# Designing a minibinder for gamma-glutamylcyclotransferase

How can a small protein grip a surface that mixes greasy side chains, polar side chains and exposed backbone? Burying nonpolar surface is favorable, but any polar group buried with it needs a new partner to replace water. This is the problem posed by our site on a gamma-glutamylcyclotransferase from Flavobacteriaceae.

Target sequence: MPLLFSYGTLQLPNVQISLFNRFLDGEKDSLSGFKEVKLHIKDPLVVGLSEKETHIIIEPTNNAEDIVHGIIFELTETELIRADNYETDDYKRELAMFESGKEAWVYVRK

The starting binder has 65 residues, forming two helices and a C-terminal tail: NNEERERLTEEVERLIARLYELQRQMKAAEGDSVRYAALEAEYEALMEEAKEPSNALMALTGRGF

Computed backbone of the complex, before any changes:
């Protein structure tokens, strides 16, 4: 079964119930060489509203001291495809090696 | 807003940590149906308890994977 690392709201029980109809099995892990940044995303369907949404994304650095903490989840291939639809096209999914020695999918800045 | 965000963050983190602990205990109890059922009931109650704080926190912190 594929593994997926989450550093943001995908960890939240209600988000997982909404996307997967279950709370996934997870373990703490961390990813070195990345940092969190904020994105301000405007929904084009609500252009008449003045509110912006802030989203969290990670991007690589040249510094192994930069660490992102999160949770690795075990999920099905179908569930992984559902996760692809959780955020905007600003994200891409790639494989990375985590501090535990596990290889897992992670969403990073495109 | 910062004080409420921090309070919700701590509450949600505590709830999530407990959910993962219950998952580990349930896996260890698969051969003990009485203990497994008790753990499962606690897990389901905790999942219900976590709904409101999780939604409130998401509204304050912004979305992300």
């Amino acid at each position: 079964m594929p593994l997926l690392f989450s550093y943001g709201t995908l960890q939240l029980p209600n988000v997982q119930i909404s996307l997967f109809n279950r709370f996934l099995d997870g373990e703490k892990d961390s990813l070195s060489g990345f940092k969190e940044v904020k994105l301000h995303i405007k929904d084009p369907l609500v252009v008449g509203l003045s509110e912006k949404e802030t989203h969290i994304i990670i991007e690589p650095t040249n510094n192994a001291e930069d660490i992102v903490h999160g949770i690795i989840f075990e999920l099905t291939e179908t569930e992984l495809i559902r996760a692809d639809n959780y955020e905007t096209d600003d994200y891409k999914r790639e494989l990375a090696m985590f501090e535990s020695g596990k290889e897992a999918w992670v969403y990073v800045r495109k | 807003n910062n004080e409420e965000r921090e309070r919700l963050t701590e509450e949600v983190e505590r709830l999530i940590a407990r959910l993962y602990e219950l998952q580990r205990q349930m896996k260890a109890a698969e051969g003990d149906s009485v203990r497994y059922a008790a753990l499962e009931a606690e897990y389901e109650a905790l999942m219900e308890e976590a709904k409101e704080p999780s939604n409130a926190l998401m509204a304050l912190t912004g979305r992300g994977f």

None of these binders has been made or tested, so all structures and binding effects are predictions. Each mutant is built on, and compared with, the baseline, meaning the best design so far. Mutated residues belong to the binder, and the partners they touch belong to the target.

## Ser54→Thr

Ser54, on the second helix, rests against target Leu12 and Asn14. With Thr here, predicted engagement is reduced, and no reliable complex emerges. The added methyl group may crowd a close approach.

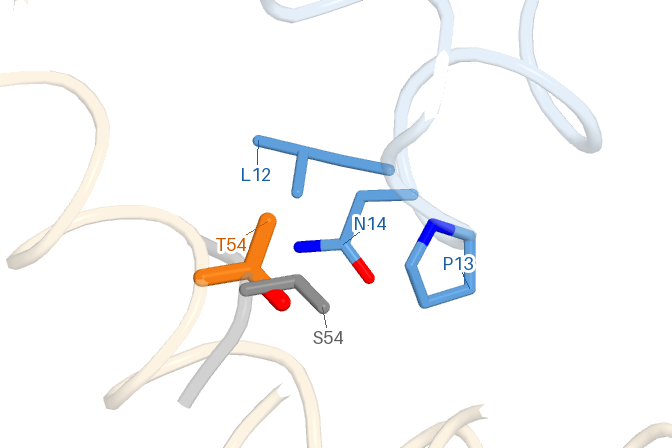
Ser54→Thr beside target Leu12, Pro13 and Asn14, with the old side chain gray, the new one orange and target residues blue. Each close-up shows one of several predicted models, with close polar atoms joined by dashes; some don't hold up in repeat predictions, and the text doesn't count them.

## Met47→Glu

Met47, also on the second helix, lies against target Pro13, Ile17 and Phe23. Once Glu replaces it, expected affinity is lower, and the binder's placement becomes uncertain. A carboxylate probably pays to shed water on this nonpolar patch.

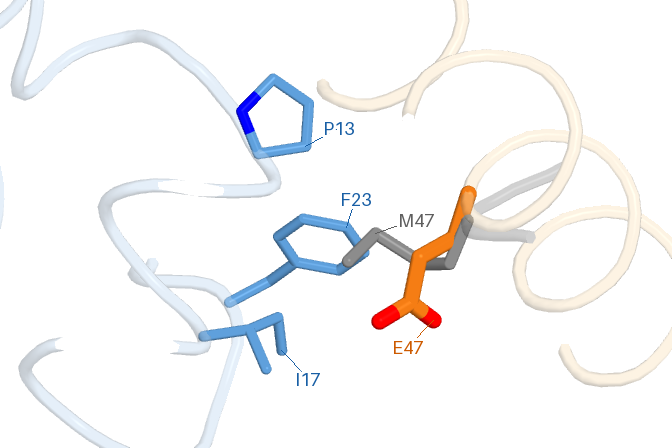
Met47→Glu with target Pro13, Ile17 and Phe23.

## Tyr20→Glu and Arg63→Glu

Tyr20, on the first helix, contacts target Phe23, Gly26, Ile71 and Phe73. The tail's Arg63 touches target His55, Tyr86 and Glu87 and hydrogen-bonds to target backbone. With both mutations, modelled contact weakens and no dependable pose remains. Lost aromatic packing or repulsion from Glu87 could be responsible; the pair cannot tell us which.

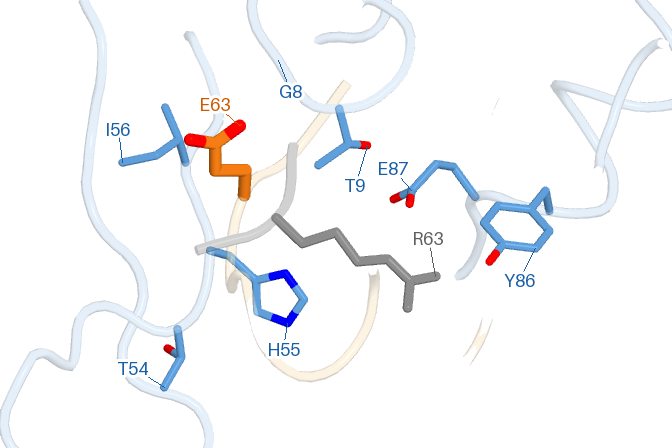
Arg63→Glu with target His55, Tyr86, Glu87 and their neighbors.

## Gln23→His

Gln23, on the first helix, hydrogen-bonds to target Asp25 and the backbone of Leu24. The His mutant is predicted to bind more loosely, without a clear docking position. A rigid ring may be unable to reproduce the flexible amide's bonds.

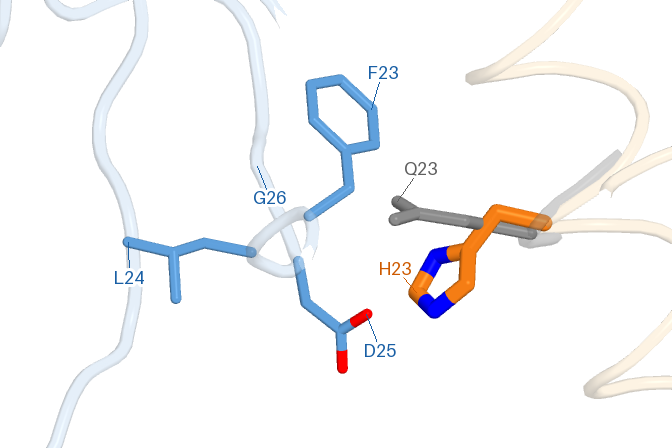
Gln23→His near target Phe23, Leu24 and Asp25.

## Ser54→Ala

Ser54 still sits against target Leu12 and Asn14. With Ala, predicted engagement improves greatly, and this mutant becomes the baseline.

The binder shifts. Ala54 meets target Asn14 and Ile17, while binder Ile16 gains target Asn14, Ile17 and Phe23. Some contacts disappear, including the salt bridge from binder Lys27 to target Asp25. Removing the hydroxyl plausibly lets the helices settle more snugly, and alanine also favors helix formation.

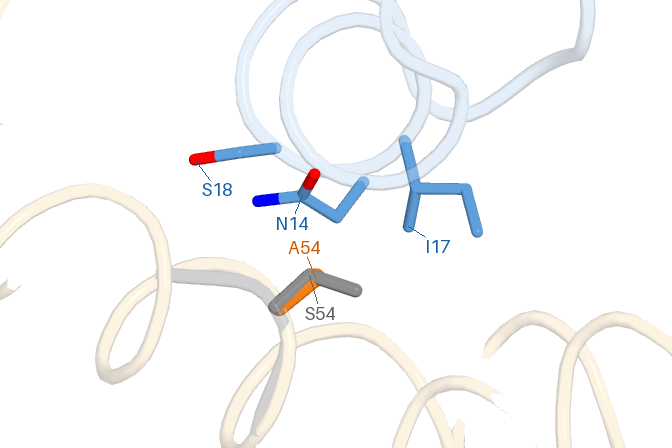
Ser54→Ala with target Asn14, Ile17 and Ser18.

## Ala54→Gln

Ala54 nestles against target Asn14 and Ile17. Once Gln is in the sequence, computed affinity is far lower, with no trustworthy pose. Together with the Thr mutant, this suggests that position 54 has very little room.

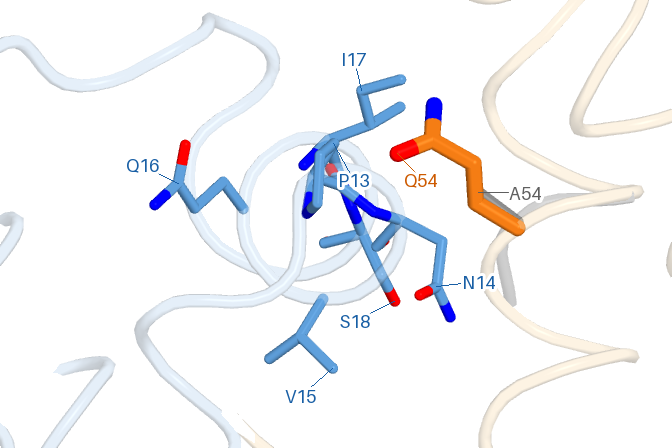
Ala54→Gln beside target residues Pro13 through Ser18.

## Gln23→Met

In the current pose, Gln23 only grazes target Phe23. With Met, modelled contact weakens sharply and the complex is poorly defined. So faint an original contact does not explain the loss.

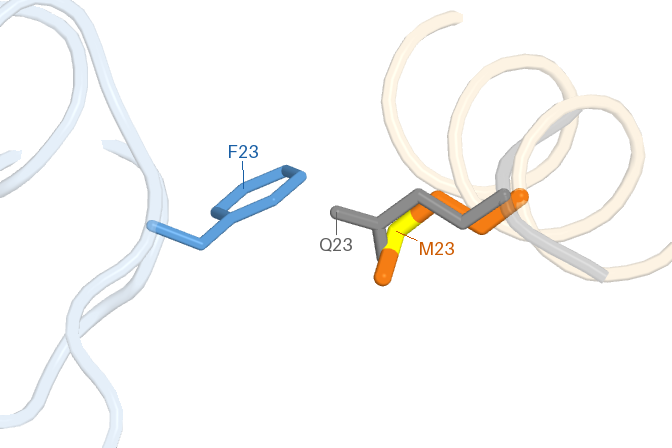
The binder's Gln23→Met beside target Phe23.

## Tyr43→Leu

Tyr43, on the second helix, also just brushes target Phe23. The Leu mutant is predicted to bind much more loosely.

Leu43 does reach Phe23, but the binder moves. Its Ile16 trades target Pro13, Asn14 and Ile17 for Gln11 and Leu12, and its Arg5 approaches the like-charged target Lys38. One local gain apparently cannot pay for this rearrangement.

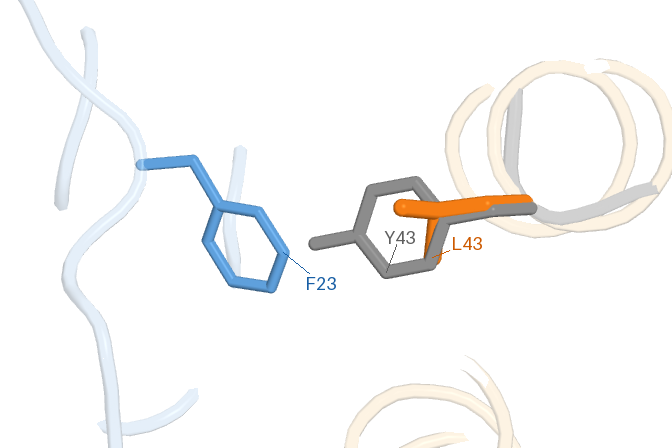
Tyr43→Leu beside target Phe23.

## Ile16→Trp and Met58→Leu

Ile16, on the first helix, touches target Pro13, Asn14, Ile17 and Phe23. Met58, on the second, touches target Val15, Ser18, Leu19 and Tyr86. Together, the mutations greatly reduce predicted engagement and leave no credible pose. The bulky indole or the branched leucine might fit badly, but neither is tried alone.

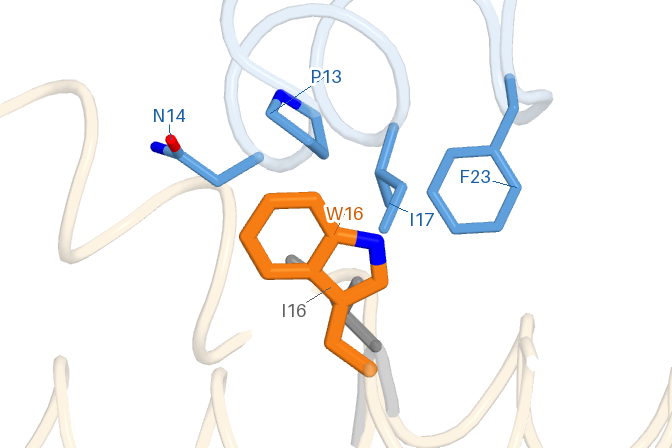
Ile16→Trp with target Pro13, Asn14, Ile17 and Phe23.

## Arg63→Asn

Arg63 now forms a salt bridge with target Asp43, bonds to His55 through its backbone, and leans on His55 and Tyr86. With Asn, expected affinity is essentially unchanged, and the baseline keeps Arg. Only the Tyr86 contact survives, suggesting that the salt bridge adds little.

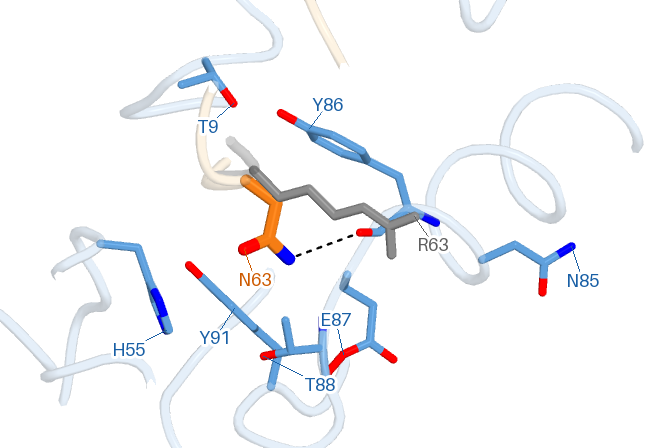
Arg63→Asn with target His55, Tyr86 and nearby residues.

## Tyr20→Ile

Tyr20 now rests only on target Phe23. When Ile is introduced, modelled contact weakens. Ile20 still touches Phe23, and binder Gln23 joins it, so the contacts offer no clear explanation. An aromatic ring may simply cover Phe23 better.

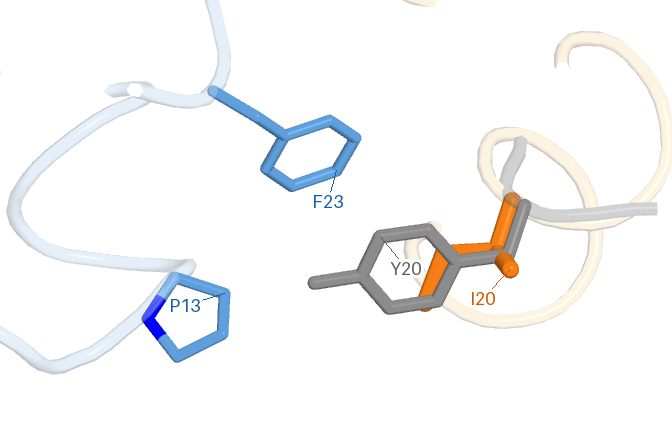
Tyr20→Ile with target Pro13 and Phe23.

## Val12→Ala and Met47→Thr

Val12, on the first helix, skims target Asn14, while Met47 lies on target Ile17 and Asn21. The double mutant is predicted to bind far more loosely and cannot be placed reliably. Both mutations remove nonpolar surface, a plausible cost that we cannot assign to either alone.

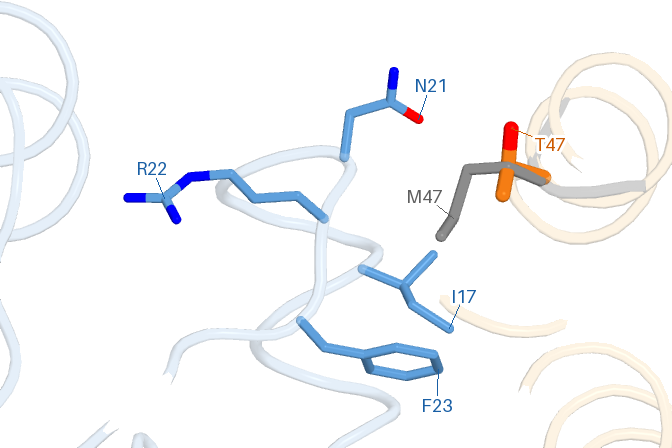
Met47→Thr with target Ile17, Asn21, Arg22 and Phe23.

## Leu19→Phe

Leu19, on the first helix, presses against target Phe23. With Phe, predicted engagement is greatly reduced. The new ring still meets Phe23, but binder Tyr20 loses that contact, and binder Ile16 loses target Asn14 and Ile17. The larger side chain probably pries its neighbors away.

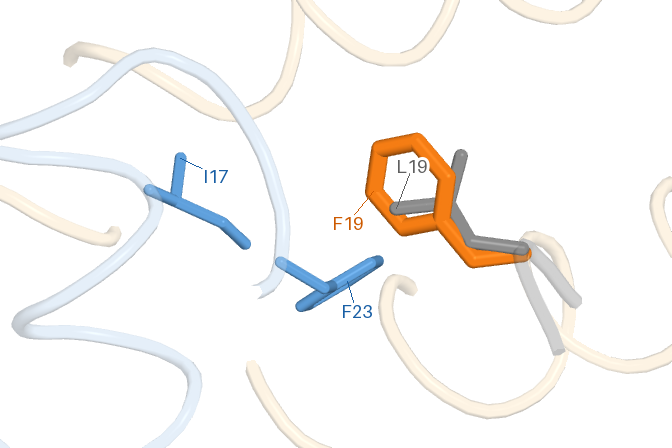
Leu19→Phe with target Ile17 and Phe23.

## Glu44→Gln and Asn55→Thr

On the second helix, Glu44 has no lasting partner and Asn55 hydrogen-bonds to target Ser18. Once both mutations are in, computed affinity is higher, and the pair enters the baseline.

Gln44 remains unpartnered, and Thr55 keeps the Ser18 bond. Nearby, binder Met47 gains target Arg22 and binder Ala50 gains target Ile17. The helix may sit closer, though this mutant cannot apportion the credit.

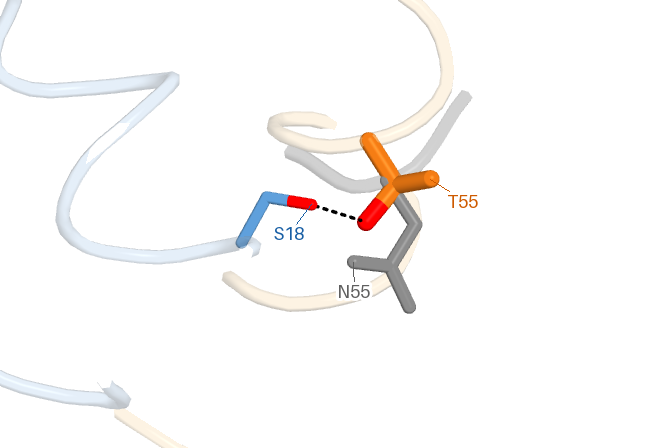
Asn55→Thr beside target Ser18.

## Gln44→Glu

Gln44 makes no persistent target contact. When Glu is restored, modelled binding stays about the same, and the baseline retains Gln.

Glu44 is likewise unpartnered. Binder Met47 loses target Arg22, while binder Arg63 gains a bond to target Tyr86's backbone. This reversal isolates Thr55 as the likely source of the preceding gain, perhaps because it holds Ser18 with a more compact side chain.

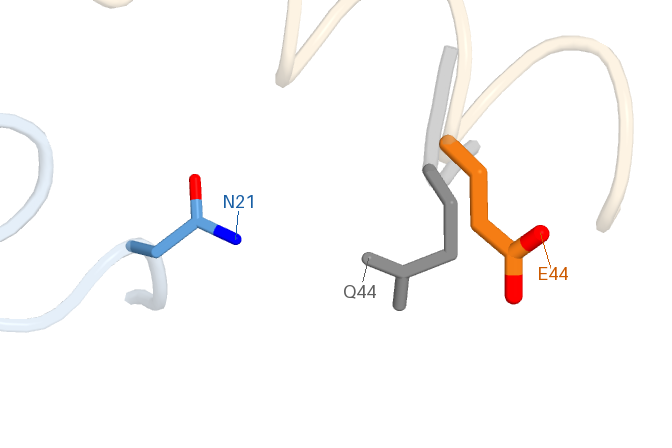
Gln44→Glu near target Asn21.

## Phe65→Leu

The terminal Phe65 sits among target Tyr7, Leu10, Tyr86, Glu87, Tyr91 and Tyr107, while its backbone bonds to Ser6, Tyr7 and Gly8. The Leu mutant is predicted to bind more tightly and becomes the baseline.

Leu65 gives up target Tyr7 and Tyr91 but reaches Leu19 and Ala83. Its backbone now bonds to target Ser6, Gly8, Thr9, Leu10 and Glu87, and binder Arg63 and Gly64 gain hydrogen bonds too. The smaller side chain seems to let the tail align better with its polar partners.

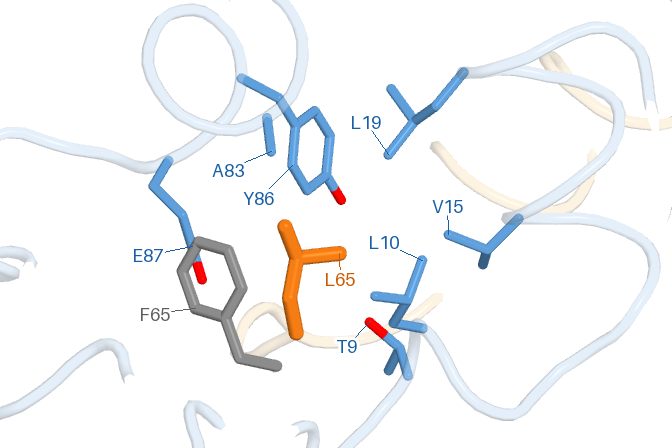
Phe65→Leu with target Leu10, Leu19, Ala83, Tyr86 and their neighbors.

## Lys51→Gln

Lys51, on the second helix, lightly touches target Ile17 and Asn21. With Gln, predicted engagement is comparable, so Lys stays.

Gln51 rests on Ile17 and hydrogen-bonds to its backbone and to Asn21. However, binder Met47 loses target Arg22 and Phe23, and binder Ala50 loses Ile17. The gains and losses appear to cancel.

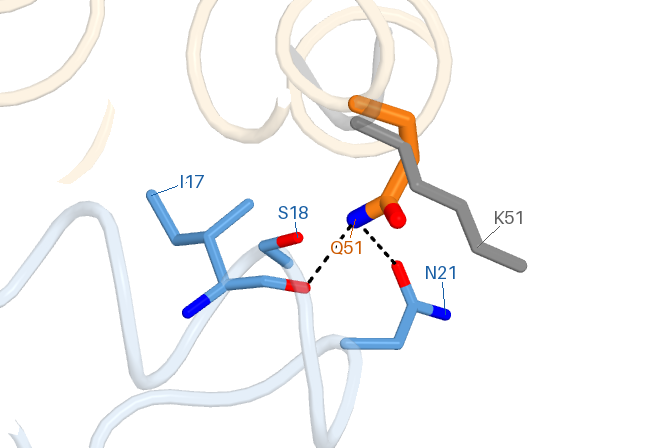
Lys51→Gln with target Ile17, Ser18 and Asn21.

## The resulting design

The best design carries Glu44→Gln, Ser54→Ala, Asn55→Thr and Phe65→Leu. Its predicted binding is far better than the starting binder's, and its interface is modelled with confidence.

Its sequence is: NNEERERLTEEVERLIARLYELQRQMKAAEGDSVRYAALEAEYQALMEEAKEPATALMALTGRGL

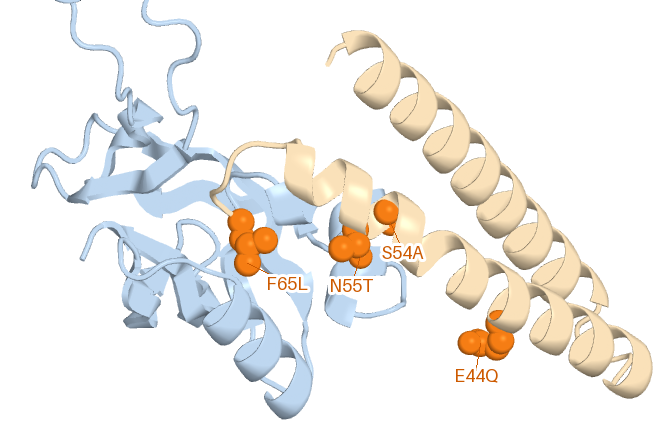
The final complex, with the target pale blue, the binder pale orange and the mutated side chains as orange spheres.

## What this target wants

On the helices, the predictions favor well-fitted hydrophobic side chains. Binder Ile16, Leu19, Tyr20 and Met47 surround target Phe23, and Met58 reaches target Val15, Leu19 and Tyr86. Position 54 does best with a tiny Ala against target Asn14 and Ile17, and position 55 with Thr bonding to target Ser18.

In the tail, the predictions favor backbone hydrogen bonds from positions 63 to 65, with Leu preferred to Phe in the terminal pocket. Positions 44, 51 and 63 tolerate the polar alternatives tried singly.

The predictions argue against extra bulk at binder positions 19 and 54, a negative charge at 47 and Ile at 20. They also favor keeping Gln23 and Tyr43, however slight their contacts look. A new contact should always be weighed against the neighboring ones it displaces.